Q: The target is the nucleotide binding protein PINc from Cyanobacteriota.

Target sequence: MRVVIDVNVWVSGLLWGGLPGQILSLARNKRITSYISAELLLELKTTLQRDKFRQRLQERNYSVDSLLAIVQAISEIVQISEIAIPALRDPADAKIMATAITAHAECLITGDQDLLILQEFQGFSILTPTQMLDNYFPS

Starting nanobody, numbered sequentially along the chain: QVQLVESGGGLVQPGRSLRLSCAASGYRGGFFIMAWYRQAPGKQRELVASIPLDLLPTYADSVKGRFTISRDNGKNTVYLQMNSLKPEDTAVYYCNVDDDGYWGQGTQVTVSS

Backbone model:
């Protein structure tokens, strides 16, 4: 199963685990294939460097570079080009959509309501972590 | 529902070894972080070791070089190999997953001559 994981889902999984963390575990065990672009990886780095995460990184004894190494170890890198997506309410989301298109993803995993309202796009579903797990990995 | 079952504690002499195990269940995709904490009488619970995805194990300074955390993702089981045990390692050892407030009941480790 080919997926793209939104930056905030990565952050939640890496720092707190939970449902996002279960998705990262599926990627590590090769039950899903996570795709990430260099642009998303840079956004993840910048996000993890924000001051509000510093205490959590210290509690976990993590560096930002070590977390990025985990992401790269469990993901496939894709190269994207700029695309226009008129349906997006927030144009900043174009790079995650371009990543999902380029990767031929089956699912984009996000908590972003501006993306979730689309429900699907160009052959991929747009799901929360809960919805993805319920649909494809029922207990 | 997440369930955690610790085992392997006991009474040992200084310098000896113990191996703790914790089997976890209740997640569909498995656990991202598995960790060991300990709590000595009258002290706060402290992190001993953690291991995300069988990658990048981390340790408290007090146990580095003596303790080794490992995990089997196929069994959702985390291990703590404790070598060169000291009296200050005496505590109840707790398994924890994903910092979701799920804790086992703990296993007592007592290091005493």
């Amino acid at each position: 199963m080919r997926v793209v994981i939104d930056v905030n889902v990565w952050v939640s999984g890496l720092l707190w685990g939970g449902l996002p963390g279960q998705i990262l575990s599926l990627a590590r065990n090769k039950r899903i294939t996570s795709y990430i672009s260099a642009e998303l990886l840079l956004e993840l780095k910048t996000t993890l460097q924000r001051d509000k995460f510093r205490q959590r990184l210290q509690e976990r004894n993590y560096s930002v570079d070590s977390l990025l190494a985990i992401v790269q170890a469990i993901s496939e890198i894709v190269q994207i080009s700029e695309i226009a997506i008129p349906a997006l309410r927030d144009p900043a989301d174009a790079k995650i959509m371009a990543t999902a298109i380029t990767a031929h993803a089956e699912c984009l995993i996000t908590g972003d309501q501006d993306l979730l309202i689309l429900q699907e796009f160009q052959g991929f579903s747009i799901l929360t972590p809960t919805q993805m797990l319920d649909n494809y990995f029922p207990s | 529902q997440v369930q955690l079952v610790e085992s392997g504690g006991g009474l040992v002499q200084p310098g000896r070894s113990l191996r703790l195990s914790c089997a976890a269940s209740g997640y569909r995709g498995g656990f991202f972080i598995m960790a060991w904490y300990r709590q000595a009488p009258g002290k706060q619970r402290e992190l001993v070791a953690s291991i995300p995805l069988d990658l990048l194990p981390t340790y408290a300074d007090s146990v580095k070089g003596r303790f080794t955390i490992s995990r089997d993702n196929g069994k959702n089981t985390v291990y703590l190999q404790m070598n060169s045990l000291k009296p200050e390692d005496t505590a109840v050892y707790y398994c924890n997953v994903d910092d979701d407030g799920y804790w086992g009941q703990g296993t007592q480790v007592t290091v005493s001559s």

All structures and binding changes here are computed predictions, not measurements.

What would you expect L56F, D98Y and D99G to do to binding? The nanobody's Leu56 touches target Ser66 and Ile70, Asp98 touches target Gly17 and hydrogen-bonds to the Gly18 backbone, and Asp99 forms a salt bridge with target Arg56.

A: Probably weaken it greatly. The mutant has no reliable predicted placement on the target. Removing both CDR3 carboxylates may be costly, but the mutations cannot be judged separately.

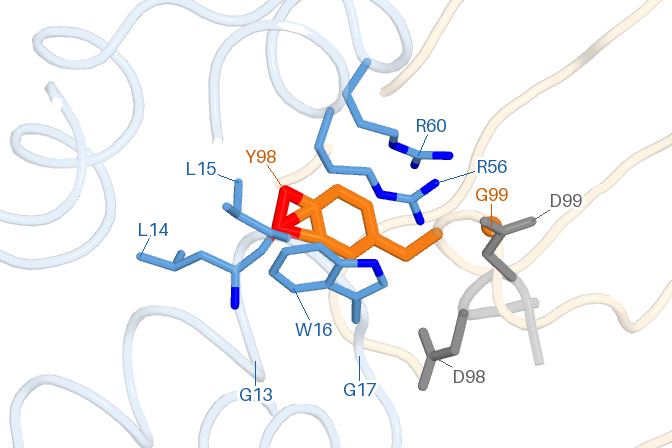
D98Y and D99G near target Gly17, Arg56 and Arg60, with old side chains gray, new ones orange and target residues blue. The close-ups each come from a single predicted structure, whose polar contacts are dashed; only those that persist from model to model count as bonds in the text.

Q: How would G29L, F32S and I33P change the interaction? In CDR1, the Gly29 backbone bonds to target Gln22 and Ser25, Phe32 lies against target Gly13, Leu14, Gly21 and Leu24, and Ile33 meets target Arg60.

A: They are predicted to weaken it greatly, again leaving the binding geometry uncertain. Serine probably cannot fill the nonpolar site, and proline may distort the loop.

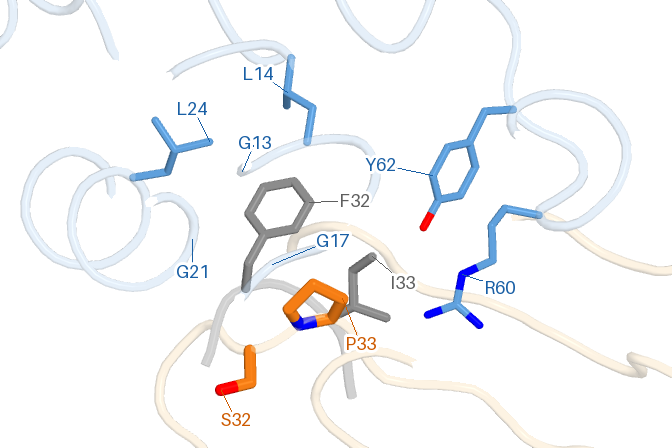
I33P and F32S near target Leu14, Leu24 and Arg60.

Q: Would D98N alone, at the aspartate bonded to the target's Gly18 backbone, improve the nanobody?

A: No, a predicted setback. Asn98 still touches target Gly17, but bonds to Gly18 through its own backbone. A neutral amide is probably a poorer partner for this loop than a carboxylate.

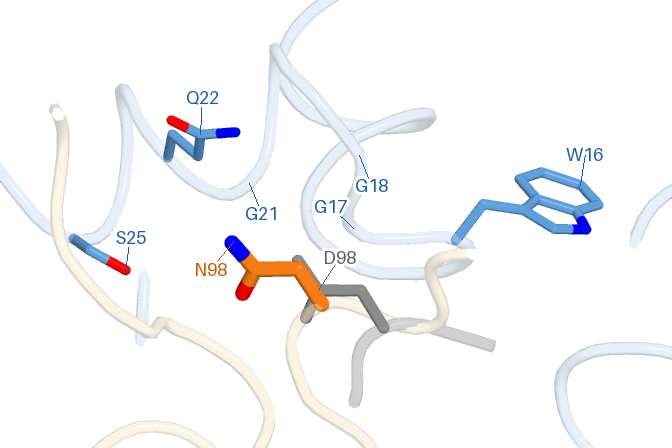
D98N beside target Gly17 and Gly18.

Q: Pro52 in CDR2 rests on target Tyr62 and Ile70. What do you expect from P52S?

A: Probably weaker binding. Ser52 only grazes target Tyr62, and the nanobody's Leu56 loses target Ser66. A small polar side chain seems to leave this hydrophobic patch poorly covered.

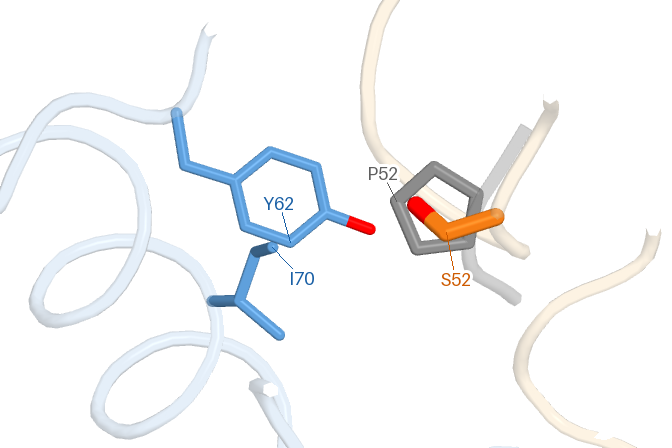
P52S beside target Tyr62 and Ile70.

Q: How would G29F change things, given that Gly29 offers only backbone bonds to target Gln22 and Ser25?

A: It is predicted to strengthen binding, and this mutant becomes the parent sequence. Phe29 keeps the bond to target Gln22 and reaches Leu26, Leu133 and Phe137. Covering that nonpolar surface apparently outweighs the loss of a salt bridge between the nanobody's Arg28 and target Asp134.

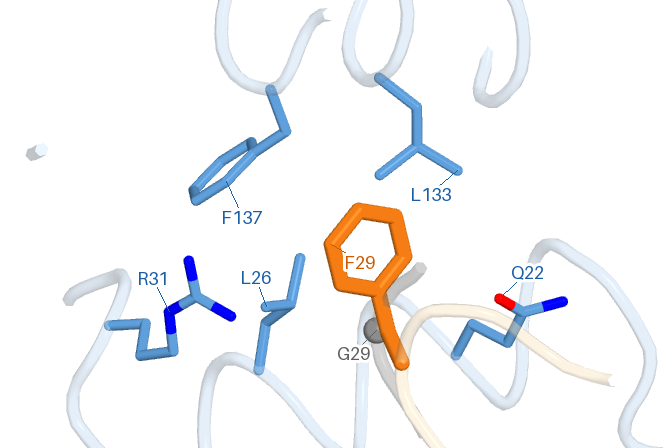
G29F among target Gln22, Leu26, Leu133 and Phe137.

Q: Would adding F32W, P52I and L55G be an improvement? Phe32 sits by target Leu14 and Leu24, Pro52 on target Tyr62 and Ile70, and Leu55 on target Arg28 and Ile70.

A: No, a predicted setback. Trp32 occupies much the same site, but Ile52 loses target Tyr62 and Gly55 makes no lasting contact. Thinner CDR2 packing may be responsible, though no mutation is isolated.

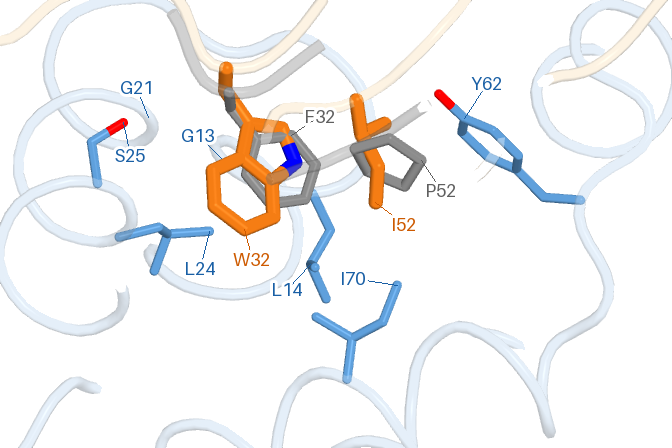
F32W and P52I near target Leu14, Leu24, Tyr62 and Ile70.

Q: What should F29Y, G30P and I33L do? Phe29 contacts target Gln22, Leu26, Leu133 and Phe137, Gly30 brushes target Gln22 and Ser25, and Ile33 touches target Arg60.

A: Probably weaken binding greatly. Tyr29 keeps target Leu26 and Phe137 and gains Arg31, but loses Gln22 and Leu133. Pro30 bonds to target Ser25 through its backbone, and Leu33 adds target Tyr62. The hydroxyl or the rigid proline may shift CDR1 unfavorably.

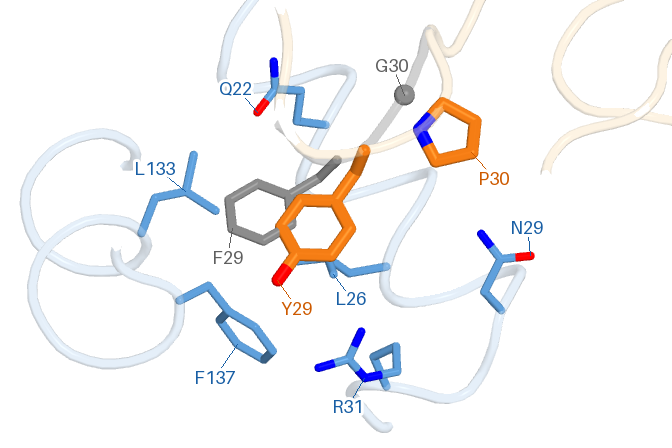
F29Y and G30P near target Gln22, Leu26, Arg31 and Phe137.

Q: How would F29G, F32V and D54G affect the interaction? The phenylalanines cover the patches around target Leu26 and Leu24, and Asp54 pairs with target Arg28.

A: They are predicted to weaken it greatly, with no dependable docked structure. Shrinking both aromatic residues plausibly strips away much of CDR1's buried surface.

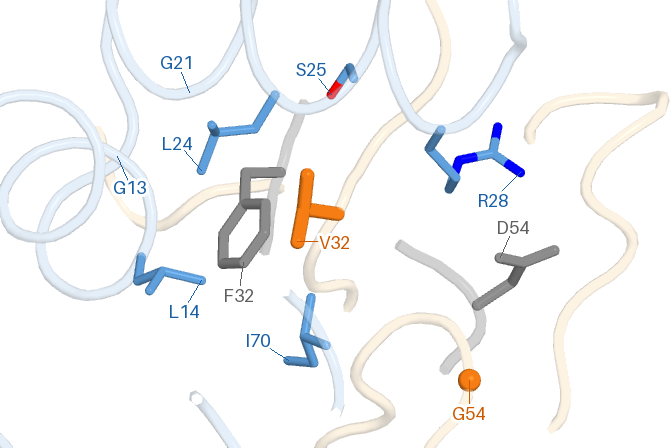
F32V and D54G near target Leu14, Leu24 and Arg28.

Q: Would F29V, I33L and D54N improve on the parent sequence? These residues currently meet the target's Leu26 patch, Arg60 and Arg28, respectively.

A: No, a large predicted setback. The mutant's placement is too uncertain to read contacts from. Valine may be too short at position 29, but the other mutations could contribute.

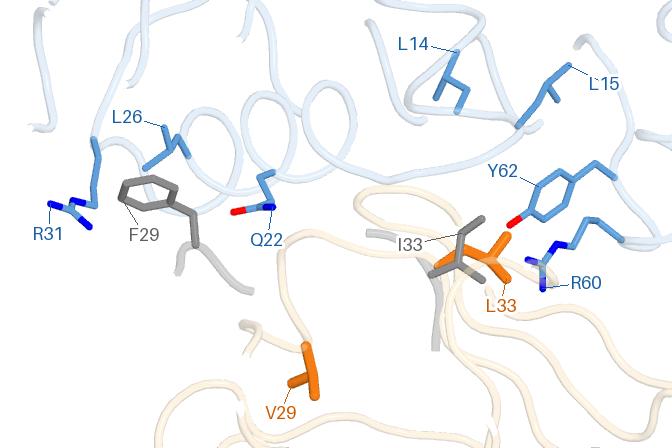
F29V and I33L, laid onto the parent's pose, near target Leu26 and Arg60.

Q: What do you expect of F32V, L56I and D99S? Phe32 fills the site by target Leu14 and Leu24, Leu56 touches target Ser66 and Ile70, and Asp99 engages target Trp16 and Arg56.

A: Probably much weaker binding. Ile56 keeps its partners, but Val32 reaches only target Gly21, and Ser99 loses the salt bridge. Lost packing and lost charge pairing are both likely causes.

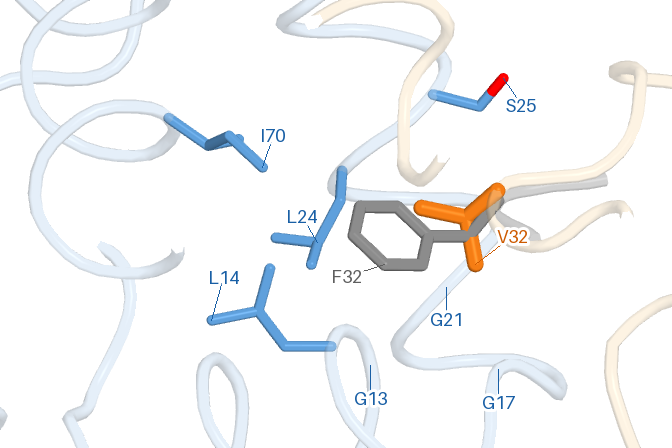
F32V near target Leu14, Gly21 and Leu24.

Q: How would R28K, I33V and D98E change binding? The nanobody's Arg28 bonds to the target's Phe137 backbone and touches Ser139, Ile33 meets target Arg60, and Asp98 bonds to target Gly18 and Arg60.

A: They are predicted to weaken it greatly. Lys28 gains hydrogen bonds, but Val33 loses target Arg60 and Glu98 loses the Gly18 bond. Side-chain length may matter even where the chemistry is conserved.

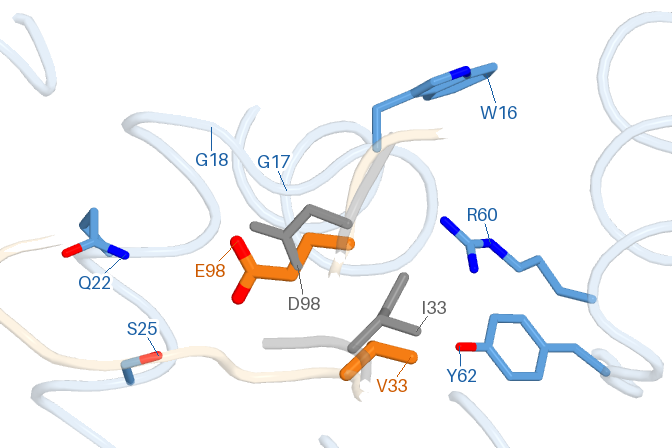
D98E and I33V near target Gly17, Gly18 and Arg60.

Q: Would F32W, P52L and G101D make a better binder? Phe32 sits by target Gly13, Leu14 and Leu24, Pro52 covers target Tyr62 and Ile70, and Gly101 has no stable partner.

A: Yes, a predicted improvement, and all three enter the parent sequence. Trp32 bonds to the target's Gly13 and Leu14 backbone and extends to Gly17 and Ile74. Leu52 keeps both partners, unlike the earlier isoleucine, while Asp101 stays clear of the target. Fuller packing may explain the gain, but the credit cannot be divided.

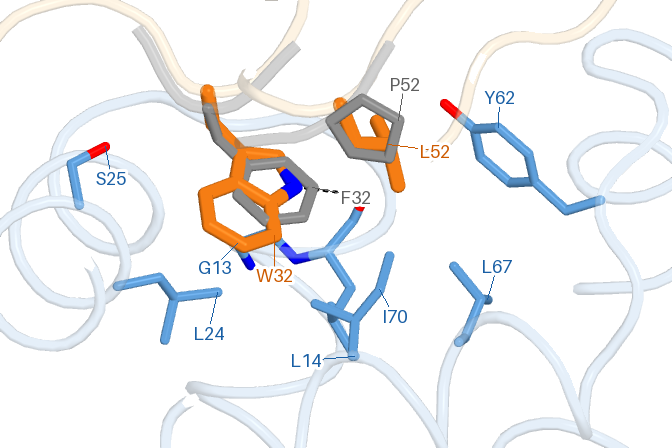
F32W and P52L near target Gly13, Leu14, Tyr62 and Ile70.

Q: What would you expect from W32L, given tryptophan's bonds to target Gly13 and Leu14 and its reach to Ile70 and Ile74?

A: Probably little change, so Trp32 stays. Leu32 lacks those bonds but touches target Gly13, Gly17, Gly21 and Leu24, while the nanobody's Leu53 picks up target Ile74. A sizable hydrophobic side chain appears sufficient.

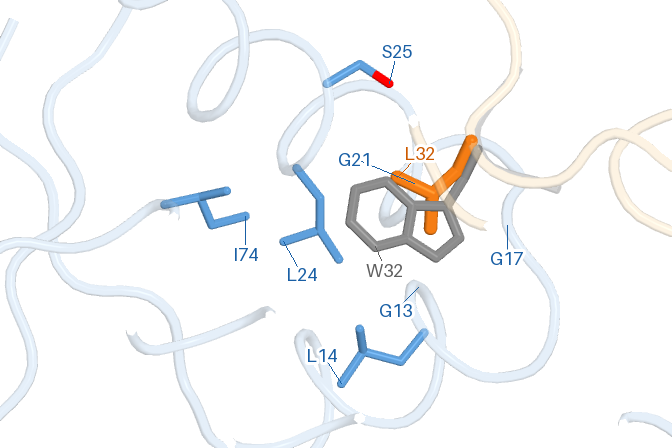
W32L among target Gly13, Gly17, Gly21 and Leu24.

Q: How would F29K alter the interaction, replacing the ring against target Gln22, Leu26, Leu133 and Phe137?

A: It likely wouldn't change it much, and Phe29 stays. Lys29 still contacts target Leu133 and Phe137, and hydrogen-bonds to Ser25 and the Phe137 backbone. Its long chain and polar tip seem to compensate for the ring.

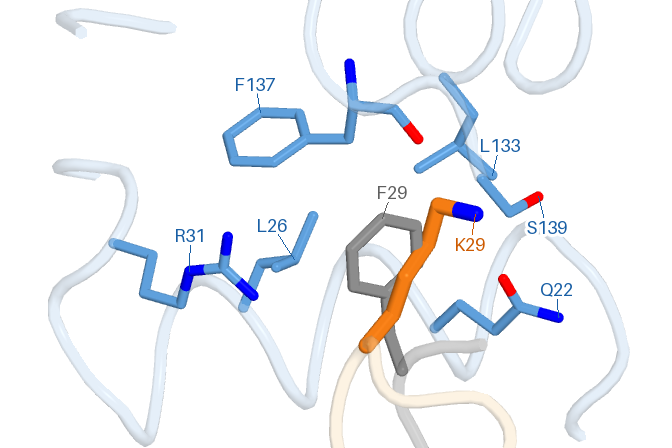
F29K near target Leu133 and Phe137.

Q: Would reverting with F29G, W32F and L52P help? These residues now cover the target patches around Phe137, Leu24 and Tyr62, respectively.

A: No, a large predicted setback. Pro52 keeps the same partners, but Gly29 offers only backbone bonds, and Phe32 loses target Ile70 and Ile74. With Asp101 still present, this suggests that G101D alone cannot account for the gains so far.

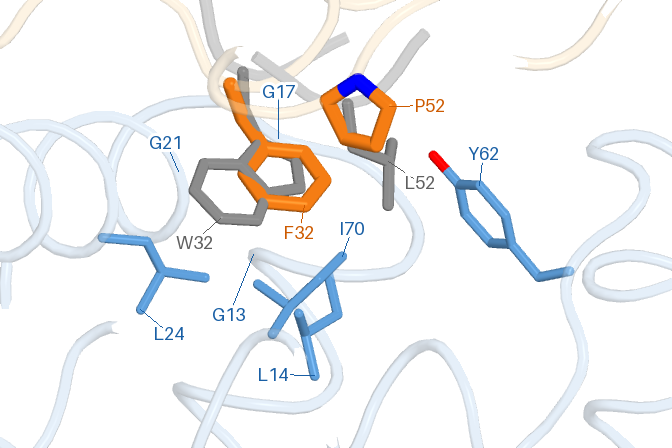
W32F and L52P near target Leu14, Leu24, Tyr62 and Ile70.

Q: Asp99 forms salt bridges with target Arg56 and Arg60. What should D99T do?

A: Probably weaken binding. Thr99 only skims target Trp16 and Arg56, and both salt bridges disappear. This basic patch appears to want a negative charge.

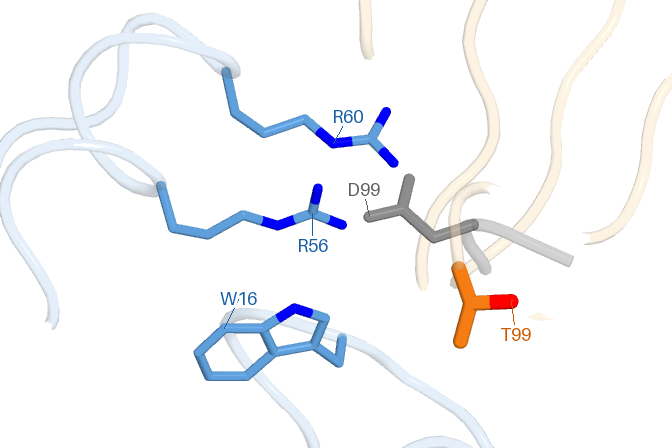
D99T near target Trp16, Arg56 and Arg60.

Q: How would R28L, F29L and D98L change binding? The nanobody's Arg28 bonds to target Gln22 and Phe137, Phe29 spans target Gln22 to Phe137, and Asp98 bonds to target Gly18.

A: They are predicted to weaken it greatly. Leu28 touches only target Ser139, Leu29 falls short of target Leu133 and Phe137, and Leu98 shifts to target Arg60. Leucine side chains cannot hydrogen-bond, which probably compounds the shorter reach at position 29.

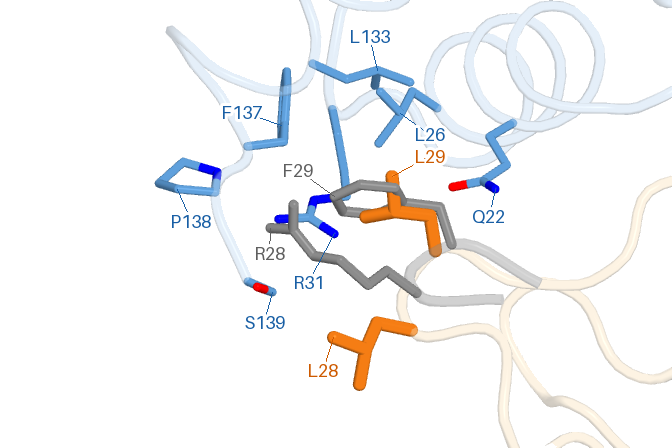
F29L and R28L near target Gln22, Leu26, Phe137 and Ser139.

Q: Would S50Q, D54A and L55G improve on the parent sequence? Ser50 hardly reaches target Arg60 and Tyr62, Asp54 pairs with target Arg28, and Leu55 rests on target Arg28 and Ile70.

A: Yes, a predicted improvement, and all three are kept. Gln50 lies against target Arg60 and Tyr62 and hydrogen-bonds to both. Ala54 gives up the salt bridge, Gly55 has no lasting contact, and Trp32 loses its bonds to the target backbone. Glutamine's reach is a plausible source of the gain, though it is not isolated.

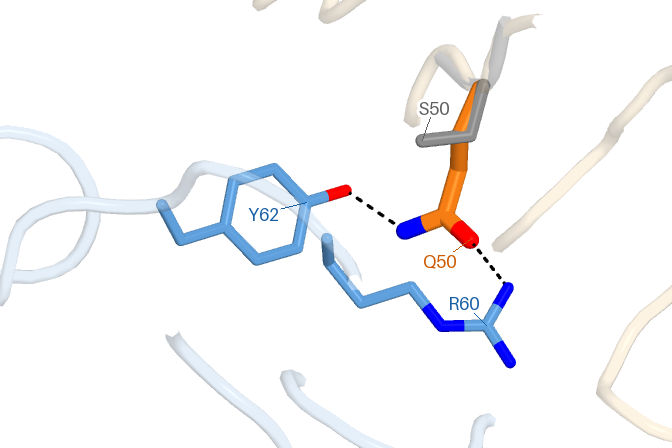
S50Q beside target Arg60 and Tyr62.

Q: Which design is best overall?

A: That mutant, carrying G29F, F32W, S50Q, P52L, D54A, L55G and G101D. It has a confidently modelled interface and is predicted to bind far better than the starting nanobody.

Final sequence: QVQLVESGGGLVQPGRSLRLSCAASGYRFGFWIMAWYRQAPGKQRELVAQILLAGLPTYADSVKGRFTISRDNGKNTVYLQMNSLKPEDTAVYYCNVDDDDYWGQGTQVTVSS

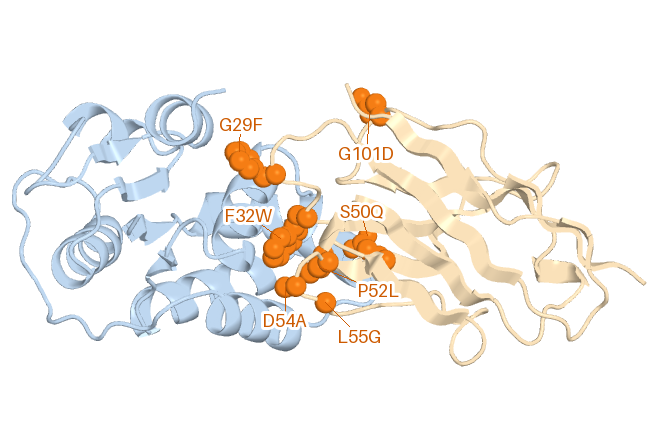
The final complex, with the target pale blue, the binder pale orange and side chains that differ from the start as orange spheres.

Q: What does this target want from a binder?

A: In CDR1, the predictions favor a side chain at 29 long enough to reach target Phe137, either phenylalanine or lysine, and a sizable hydrophobic one at 32, such as tryptophan or leucine, against target Gly21 and Leu24.

In CDR2, they favor nonpolar residues at 52 and 56 over the target's Tyr62 and Ile70 patch. Glutamine at 50 appears to suit target Arg60 and Tyr62, while the side chains at 54 and 55 seem dispensable in that combination. In CDR3, they favor aspartate at 98 for the target's Gly18 backbone and at 99 for target Arg56 and Arg60.

They disfavor glycine at 29, serine at 52 and neutral replacements for either CDR3 aspartate. Small residues at 32 also look worth avoiding, although they appear only alongside other mutations.